Scientist: The target is the small CPxCG-related zinc finger protein from Acrocarpospora.

Target sequence: MAYADWLAIYDRSYEDPPSTNIAECPDCGARELRLAFVQDTWNPERGVPRFWCGSCLTGIFFCGFTMPENATVVSAAEIPNFRIISPDD

Starting antibody Fv, numbered sequentially along each chain: VH: EVKLVESGGGLVKPGGSLKLSCAASGFDISLYLMSWVRQTADKRLEWVASINSRVVLAYSGSVKGRFTISRDIARNILYLQMSSLRSEDTAMYYCARMLTPVLYYDYWGQGTLVTVSA VL: DVVVTQTPLSLPVSLGDQASISCRSSQSLVDIDGDNLLEWYLQKPGQSPKLLIYKASNRLSGVPDRFSGSGSGTDFTLKISRVEAEDLGVYYCFQSLLAPFTFGGGTKLEIK

Here is the predicted structure of the unmutated complex.
Amino acid sequence: MAYADWLAIYDRSYEDPPSTNIAECPDCGARELRLAFVQDTWNPERGVPRFWCGSCLTGIFFCGFTMPENATVVSAAEIPNFRIISPDD
Amino acid sequence: EVKLVESGGGLVKPGGSLKLSCAASGFDISLYLMSWVRQTADKRLEWVASINSRVVLAYSGSVKGRFTISRDIARNILYLQMSSLRSEDTAMYYCARMLTPVLYYDYWGQGTLVTVSA
Amino acid sequence: DVVVTQTPLSLPVSLGDQASISCRSSQSLVDIDGDNLLEWYLQKPGQSPKLLIYKASNRLSGVPDRFSGSGSGTDFTLKISRVEAEDLGVYYCFQSLLAPFTFGGGTKLEIK
Repeated sequence: MAYADWLAIYDRSYEDPPSTNIAECPDCGARELRLAFVQDTWNPERGVPRFWCGSCLTGIFFCGFTMPENATVVSAAEIPNFRIISPDD
Repeated sequence: EVKLVESGGGLVKPGGSLKLSCAASGFDISLYLMSWVRQTADKRLEWVASINSRVVLAYSGSVKGRFTISRDIARNILYLQMSSLRSEDTAMYYCARMLTPVLYYDYWGQGTLVTVSA
Repeated sequence: DVVVTQTPLSLPVSLGDQASISCRSSQSLVDIDGDNLLEWYLQKPGQSPKLLIYKASNRLSGVPDRFSGSGSGTDFTLKISRVEAEDLGVYYCFQSLLAPFTFGGGTKLEIK
């Protein structure tokens, strides 16, 4: 069970995007974590985050919030389907 | 059993401060998006603020800069520190838990009343 | 900010009538997964709001099937096929796509 671990790494990745590159996936240990935002068309300072491991395709997501200044912005098509960890897992 | 109990409301003059508390039981508040939602006398509902972490947080524009949402995780308590209060802040303040990934409020407290008047 | 506009503000009915409540959003509420992030709540007198419908059309467990939600994108509807006394109160739509989260202005369902 890892929701709290995923959230802690998300917070660090949000605050310091380069740290994402060296962080290990809480589920599989691979250094394949990705944080990306789909920027809102109407409110461009906000975006819908997705945070996942590219190796095991596990992750978390949230509704749209303010993006960090150096956010990686992608289209929705660039985000793979991944298994969602929830607080109840 | 999930339970949310708000407290700390009362009568306060404009420009004053007040700190609301929401005691949570039956779940760990650090794992959920916790929110304050207020209801004015005309029955309008307004989302006030939410927090799930130090970066997963947001405020309504009407309270940004005046209110601070925070938590004591060890005691499982959600807070709303209110400052520079105005008459339009008069409302019943609810504590609510949002489920993810489905993104709806599944539990609400019974509310605590804040009245701001001269 | 996303604005949700709810009509009518007051809906007087007789018991057994069909009721229909509209919610319109200033922007699409479709999430990147294709879900419409619009909810319907009912607040009965003296109570906190309670969820009826999530993701536009999904009834929460225990909500009677006379309640139905429909719509997509910017236009949404809540229907009650046969109004019962326990259905009276104020209905709110709510968007959870983007913070700031926003409620509609409310619709009071009352006996005429």

Colleague: All structures and binding outcomes here are predicted by a model, and none is measured in an assay.

Scientist: Take heavy V55I/L99Q. V55, in CDR-H2, lies against the target's Y10, D11, Y14 and E15, while L99, in CDR-H3, has no lasting contact. How does the mutant fare?

Colleague: It is favored by the calculation and becomes the working design. I55 keeps only D11 and Y14, but Q99 hydrogen-bonds to target D88. That new polar contact may explain the gain.

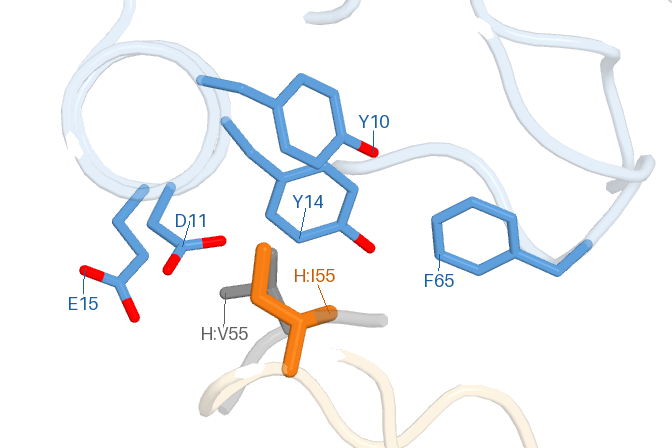
Heavy V55I near target Y10, D11, Y14 and E15, with the old side chain gray, the new one orange and target residues blue. The close-ups each come from a single predicted structure, whose polar contacts are dashed; the text follows the consensus of the predictions, so the two can differ.

Scientist: What about heavy N52G/S53P/L57R? N52 touches target F62, S53 meets L7 and hydrogen-bonds to D11, and L57 rests on F65.

Colleague: The calculation strongly disfavors it. G52 and R57 lose touch with the target, and heavy R54 loses its salt bridge to E15. P53 reaches L7 and F62, but proline cannot donate a hydrogen bond to D11, which probably contributes.

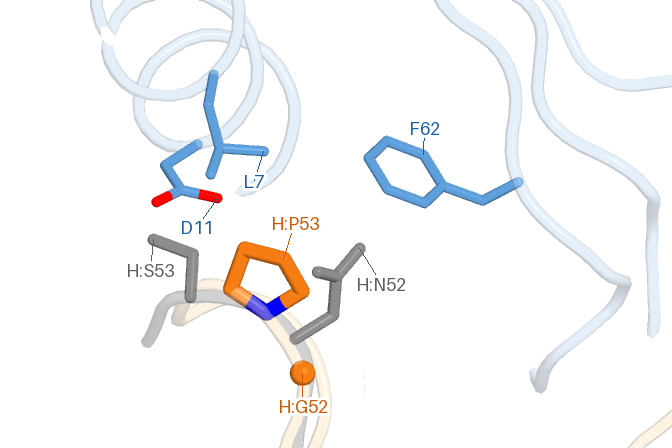
Heavy S53P and N52G beside target L7, D11 and F62.

Scientist: Now heavy P101V with light A99V/P100Y. Heavy P101 sits on target F61 and I84. In CDR-L3, A99 pairs backbones with G64, and P100 grazes R46.

Colleague: This mutant is heavily disfavored. V101 trades F61 for S86. V99 keeps G64 and adds F65 and a backbone bond to R46, which Y100 also contacts. These contacts don't explain the drop, though losing prolines may unsettle the loops.

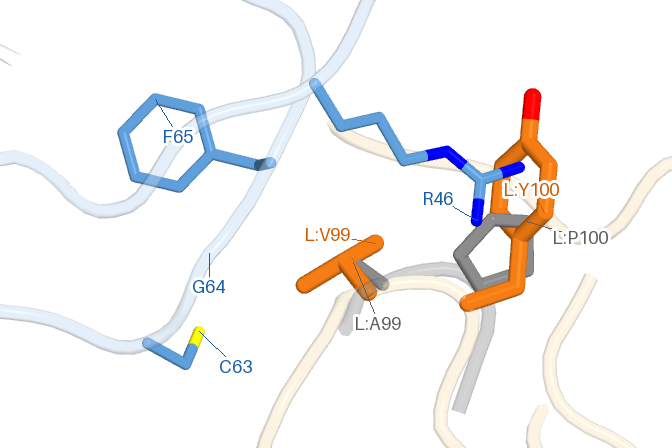
Light A99V and P100Y with target R46, C63, G64 and F65.

Scientist: And heavy S53V/L57S, replacing the serine that bonds to target D11 and the leucine on F65?

Colleague: Strongly disfavored, and the model cannot place the complex reliably, so there are no new contacts to trust. Valine lacks the hydroxyl for D11 and serine offers F65 little nonpolar surface; either could matter.

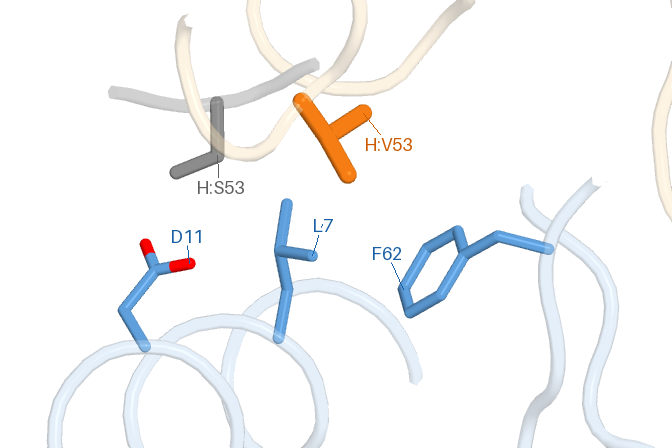
Heavy S53V with target L7, D11 and F62.

Scientist: Consider heavy N52L with light I32L/D33N. N52 meets target F62. In CDR-L1, I32 touches V38 and R50, and D33 forms a salt bridge with R50.

Colleague: The calculation disfavors the combination. Heavy L52 adds L7 and light L32 adds A76, but neutral N33 only brushes R50, F61 and I84. Losing the salt bridge is a likely cost.

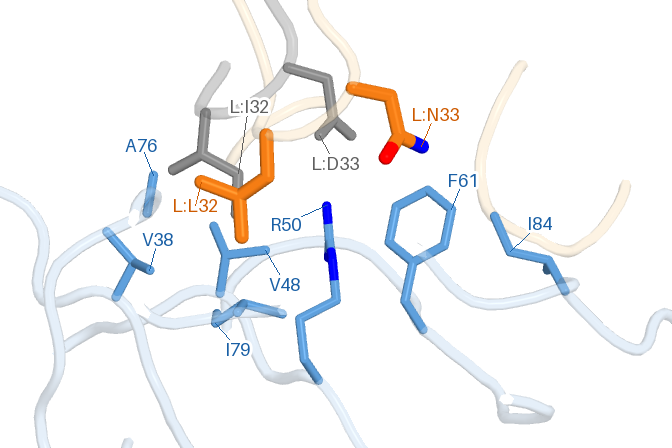
Light I32L and D33N near target V38, R50, F61 and A76.

Scientist: How about heavy S53K/R54H with light L97N? S53 touches target L7 and bonds to D11, R54 touches D11 and pairs with E15, and L97 bonds to G64 through its backbone.

Colleague: That one is disfavored. N97 preserves the backbone bond. K53 lies against L7 and D11 without a hydrogen bond, and H54 hardly reaches D11. Shorter and mostly uncharged, histidine seems a poor substitute for arginine on this acidic helix.

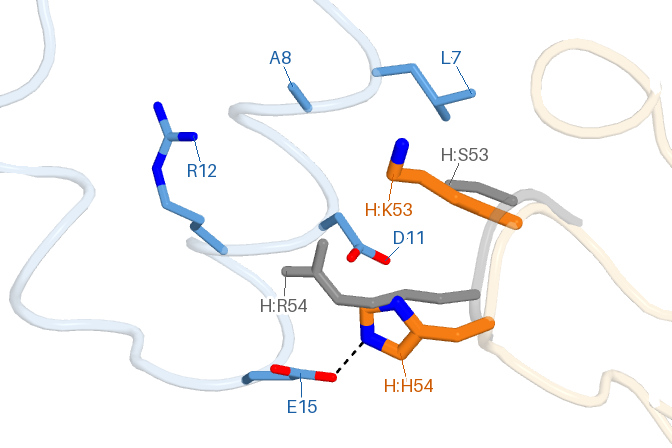
Heavy R54H and S53K facing target L7, D11 and E15.

Scientist: What happens with light L98A/A99I? L98 covers target D40 and G64, and A99 shares a backbone hydrogen bond with G64.

Colleague: It is disfavored by a wide margin. A98 retains just a faint contact with D40. I99 touches C63 and F65 and bonds to R46 through its backbone, but loses the G64 bond. Both positions thus leave G64, suggesting a poorer fit against that strand.

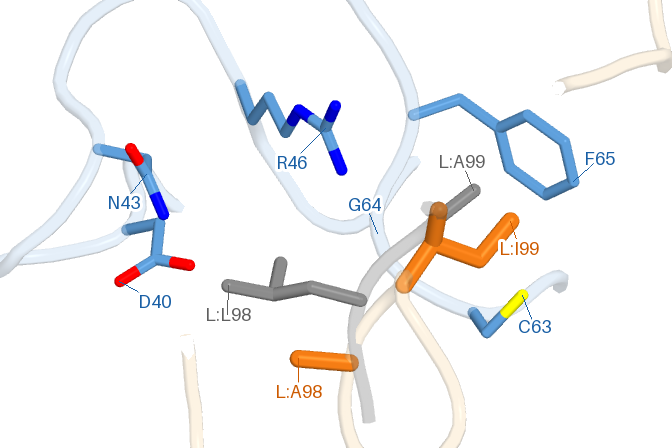
Light A99I and L98A among target D40, R46, C63, G64 and F65.

Scientist: Then light P100A/F101Y. P100 skims target R46, and F101 rests against C63.

Colleague: The calculation strongly disfavors it and gives no dependable binding arrangement. Proline may hold CDR-L3 in shape, or the added hydroxyl may fit badly near C63, but both are guesses.

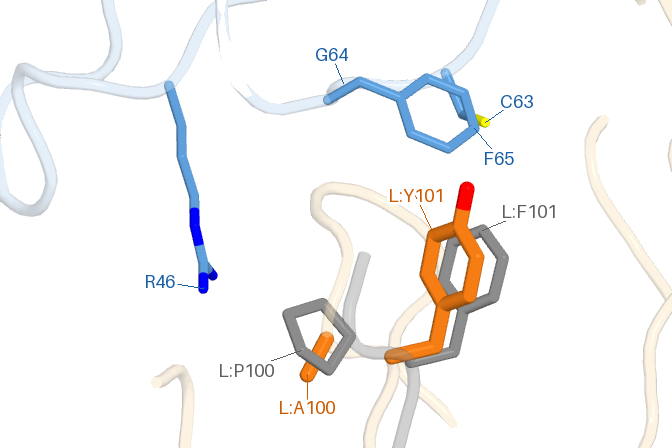
Light F101Y and P100A near target R46, C63, G64 and F65.

Scientist: Suppose we take heavy N52L/S53T/P101A. N52 contacts target F62, S53 contacts L7 and bonds to D11, and P101 contacts F61 and I84.

Colleague: This mutant is favored and takes over as the working design. L52 spans L7 and F62, T53 keeps the D11 hydrogen bond while fitting against L7 and D11, and A101 only grazes F61 and S86. Plausibly leucine suits the nonpolar patch and threonine adds bulk without sacrificing the hydroxyl, but no replacement can be credited alone.

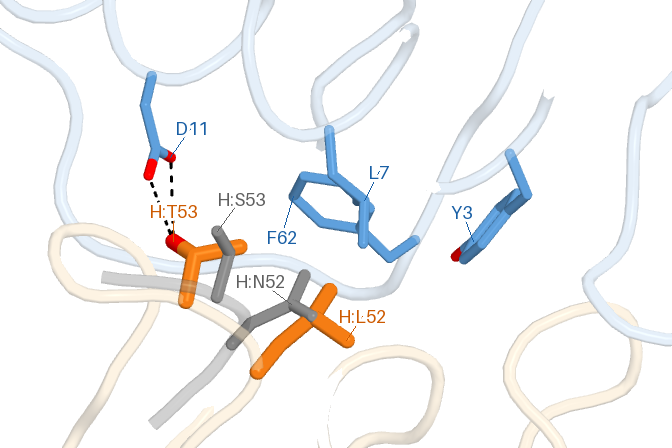
Heavy S53T and N52L beside target Y3, L7, D11 and F62.

Scientist: What of heavy Y32T with light I32V? The CDR-H1 tyrosine touches target P87 and hydrogen-bonds to D88; the isoleucine touches V38, R50 and A76.

Colleague: It is neither favored nor disfavored, so the working design stays. Heavy T32 loses the tyrosine's contacts, while light V32 keeps the isoleucine's and adds V48. The effects may cancel, or both may be small.

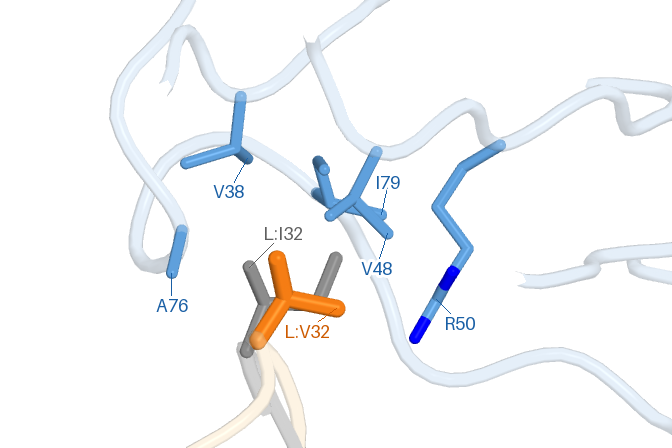
Light I32V with target V38, V48, R50 and A76.

Scientist: Next, heavy L31S with light L98F/F101E. L31 lies on target Y3, A4 and P87, L98 on D40 and G64, and F101 on C63.

Colleague: The calculation comes down heavily against it. S31 scarcely meets Y3 and P87, F98 keeps only D40, and E101 has no stable contact. Light D1 also loses its salt bridge to R46. Putting polar or charged groups at nonpolar contacts probably does much of the harm.

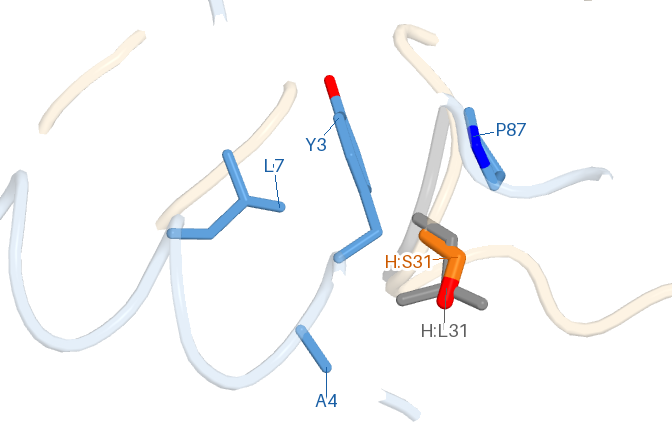
Heavy L31S near target Y3, A4, L7 and P87.

Scientist: And heavy I55V/V102T? I55, which returns to the starting valine, touches target D11, Y14 and E15. V102, in CDR-H3, has no regular partner on the target.

Colleague: Favored by the calculation, this is the new working design. V55 regains Y10, and neighboring R54 gains a salt bridge to D11 and closer contact with D11 and E15. T102 stays off the target. Valine may let the loop sit closer to the helix, which hints that the earlier gain came from Q99, though neither is isolated.

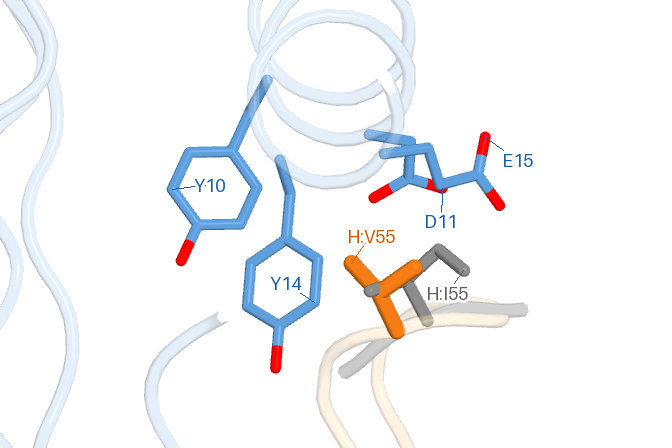
Heavy I55V against target Y10, D11, Y14 and E15.

Scientist: How does heavy L31I with light L98Y do? L31 touches target M1, Y3, A4 and P87, and L98 touches D40, N43, R46 and G64.

Colleague: The calculation has no real preference, so neither replacement is kept. I31 adds L7, and Y98 exchanges N43 for V48. Light D1 loses its salt bridge to R46 and light Q27 its hydrogen bond to N43, perhaps offsetting any gain.

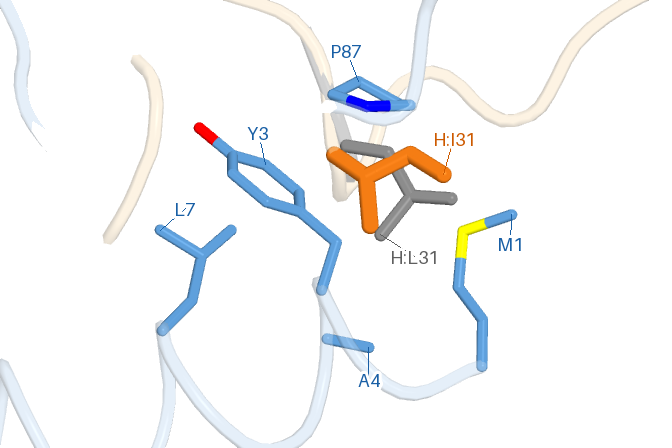
Heavy L31I with target M1, Y3, A4, L7 and P87.

Scientist: Take heavy L52I with light L97A. L52 sits on target L7 and F62, and L97 pairs backbones with G64.

Colleague: It comes out about level, and the working design stands. I52 and A97 make the same contacts as before. Either branched nonpolar side chain seems to suit heavy 52, and a backbone bond need not depend on leucine at light 97.

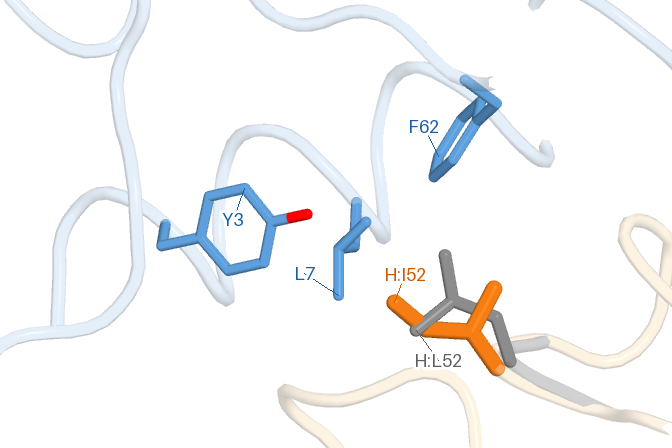
Heavy L52I beside target Y3, L7 and F62.

Scientist: What about heavy M98L/T100L with light L98Y? In CDR-H3, M98 brushes target C63 and T100 touches Y3, S86 and P87. Light L98 meets D40, N43, R46 and G64.

Colleague: The calculation is indifferent, so nothing carries forward. Heavy L98 leaves the target and heavy L100 shifts to F62. Light Y98 again swaps N43 for V48, with the same losses at light D1 and Q27. It looks like an even trade of contacts.

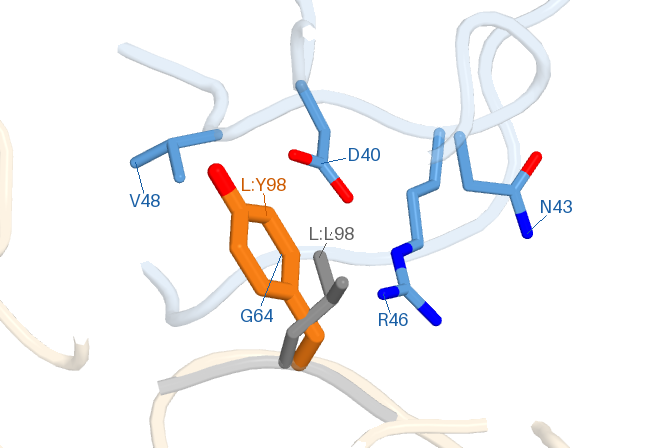
Light L98Y among target D40, N43, R46, V48 and G64.

Scientist: Now light I32K/S96T/L97I. I32 contacts target V38, R50 and A76, S96 lightly touches C63, and L97 has its backbone bond to G64.

Colleague: This mutant is disfavored. T96 and I97 keep the old contacts, while K32 leaves V38 and A76 to lie against R50 and I79. Lost nonpolar contact and a positive charge beside arginine are the likeliest reasons.

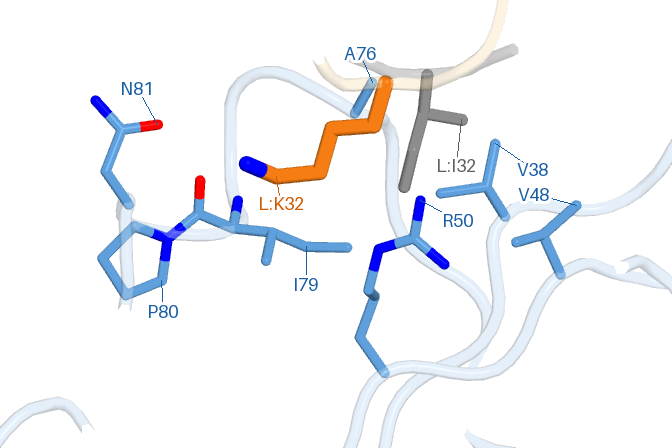
Light I32K near target V38, R50, A76 and I79.

Scientist: And heavy R54I/A58W? R54 forms salt bridges with target D11 and E15, and A58 sits against F65.

Colleague: It is sharply disfavored. I54 hardly touches the acidic pair and cannot form salt bridges. W58 reaches C63 and F65, but heavy L33, heavy V56 and light A99 all lose F65. The large ring probably crowds them out, adding to the cost of the lost charge.

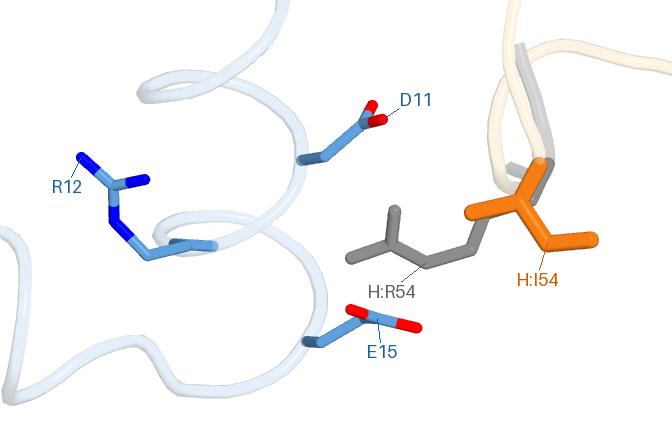
Heavy R54I facing target D11, R12 and E15.

Scientist: Which design is best overall?

Colleague: The working design, which differs from the start by heavy N52L/S53T/L99Q/P101A/V102T. The calculation strongly favors it over the starting antibody and predicts its interface confidently, although the Q99 bond to D88 is no longer evident.

Final sequence: VH: EVKLVESGGGLVKPGGSLKLSCAASGFDISLYLMSWVRQTADKRLEWVASILTRVVLAYSGSVKGRFTISRDIARNILYLQMSSLRSEDTAMYYCARMQTATLYYDYWGQGTLVTVSA VL: DVVVTQTPLSLPVSLGDQASISCRSSQSLVDIDGDNLLEWYLQKPGQSPKLLIYKASNRLSGVPDRFSGSGSGTDFTLKISRVEAEDLGVYYCFQSLLAPFTFGGGTKLEIK

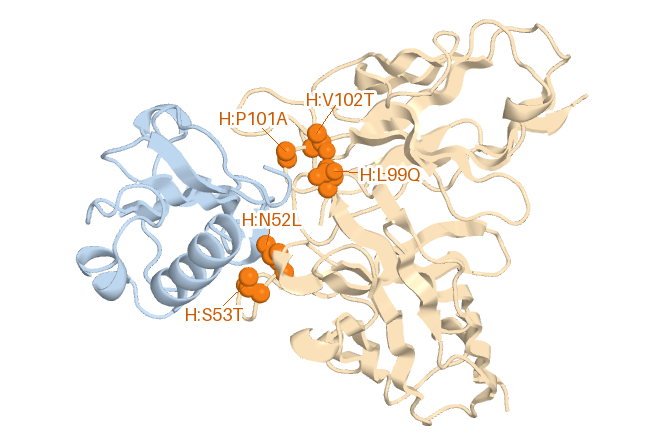
The whole final complex, with the target pale blue, the binder pale orange and side chains that differ from the start as orange spheres.

Scientist: So what does this target want from a binder?

Colleague: Along the target helix from L7 to E15, the predictions favor leucine or isoleucine at heavy 52 for L7 and F62, a small hydroxyl side chain at heavy 53 for D11, arginine at heavy 54 for D11 and E15, and valine at heavy 55. Heavy 31 suits a branched nonpolar residue against Y3, A4 and P87.

Around target C63, G64 and F65, they favor CDR-L3 backbone bonds to G64, with leucine or tyrosine at light 98, alanine at 99, proline at 100 and phenylalanine at 101. Near V38 and R50, they favor isoleucine or valine at light 32 and aspartate at light 33.

Mutants that remove the salt bridges at heavy 54 or light 33, drop the hydroxyl at heavy 53, replace heavy L57, enlarge heavy A58 or light A99, or put charge at light 32 or 101 are all disfavored. Since the replacements come in groups, each preference is an inference from predictions.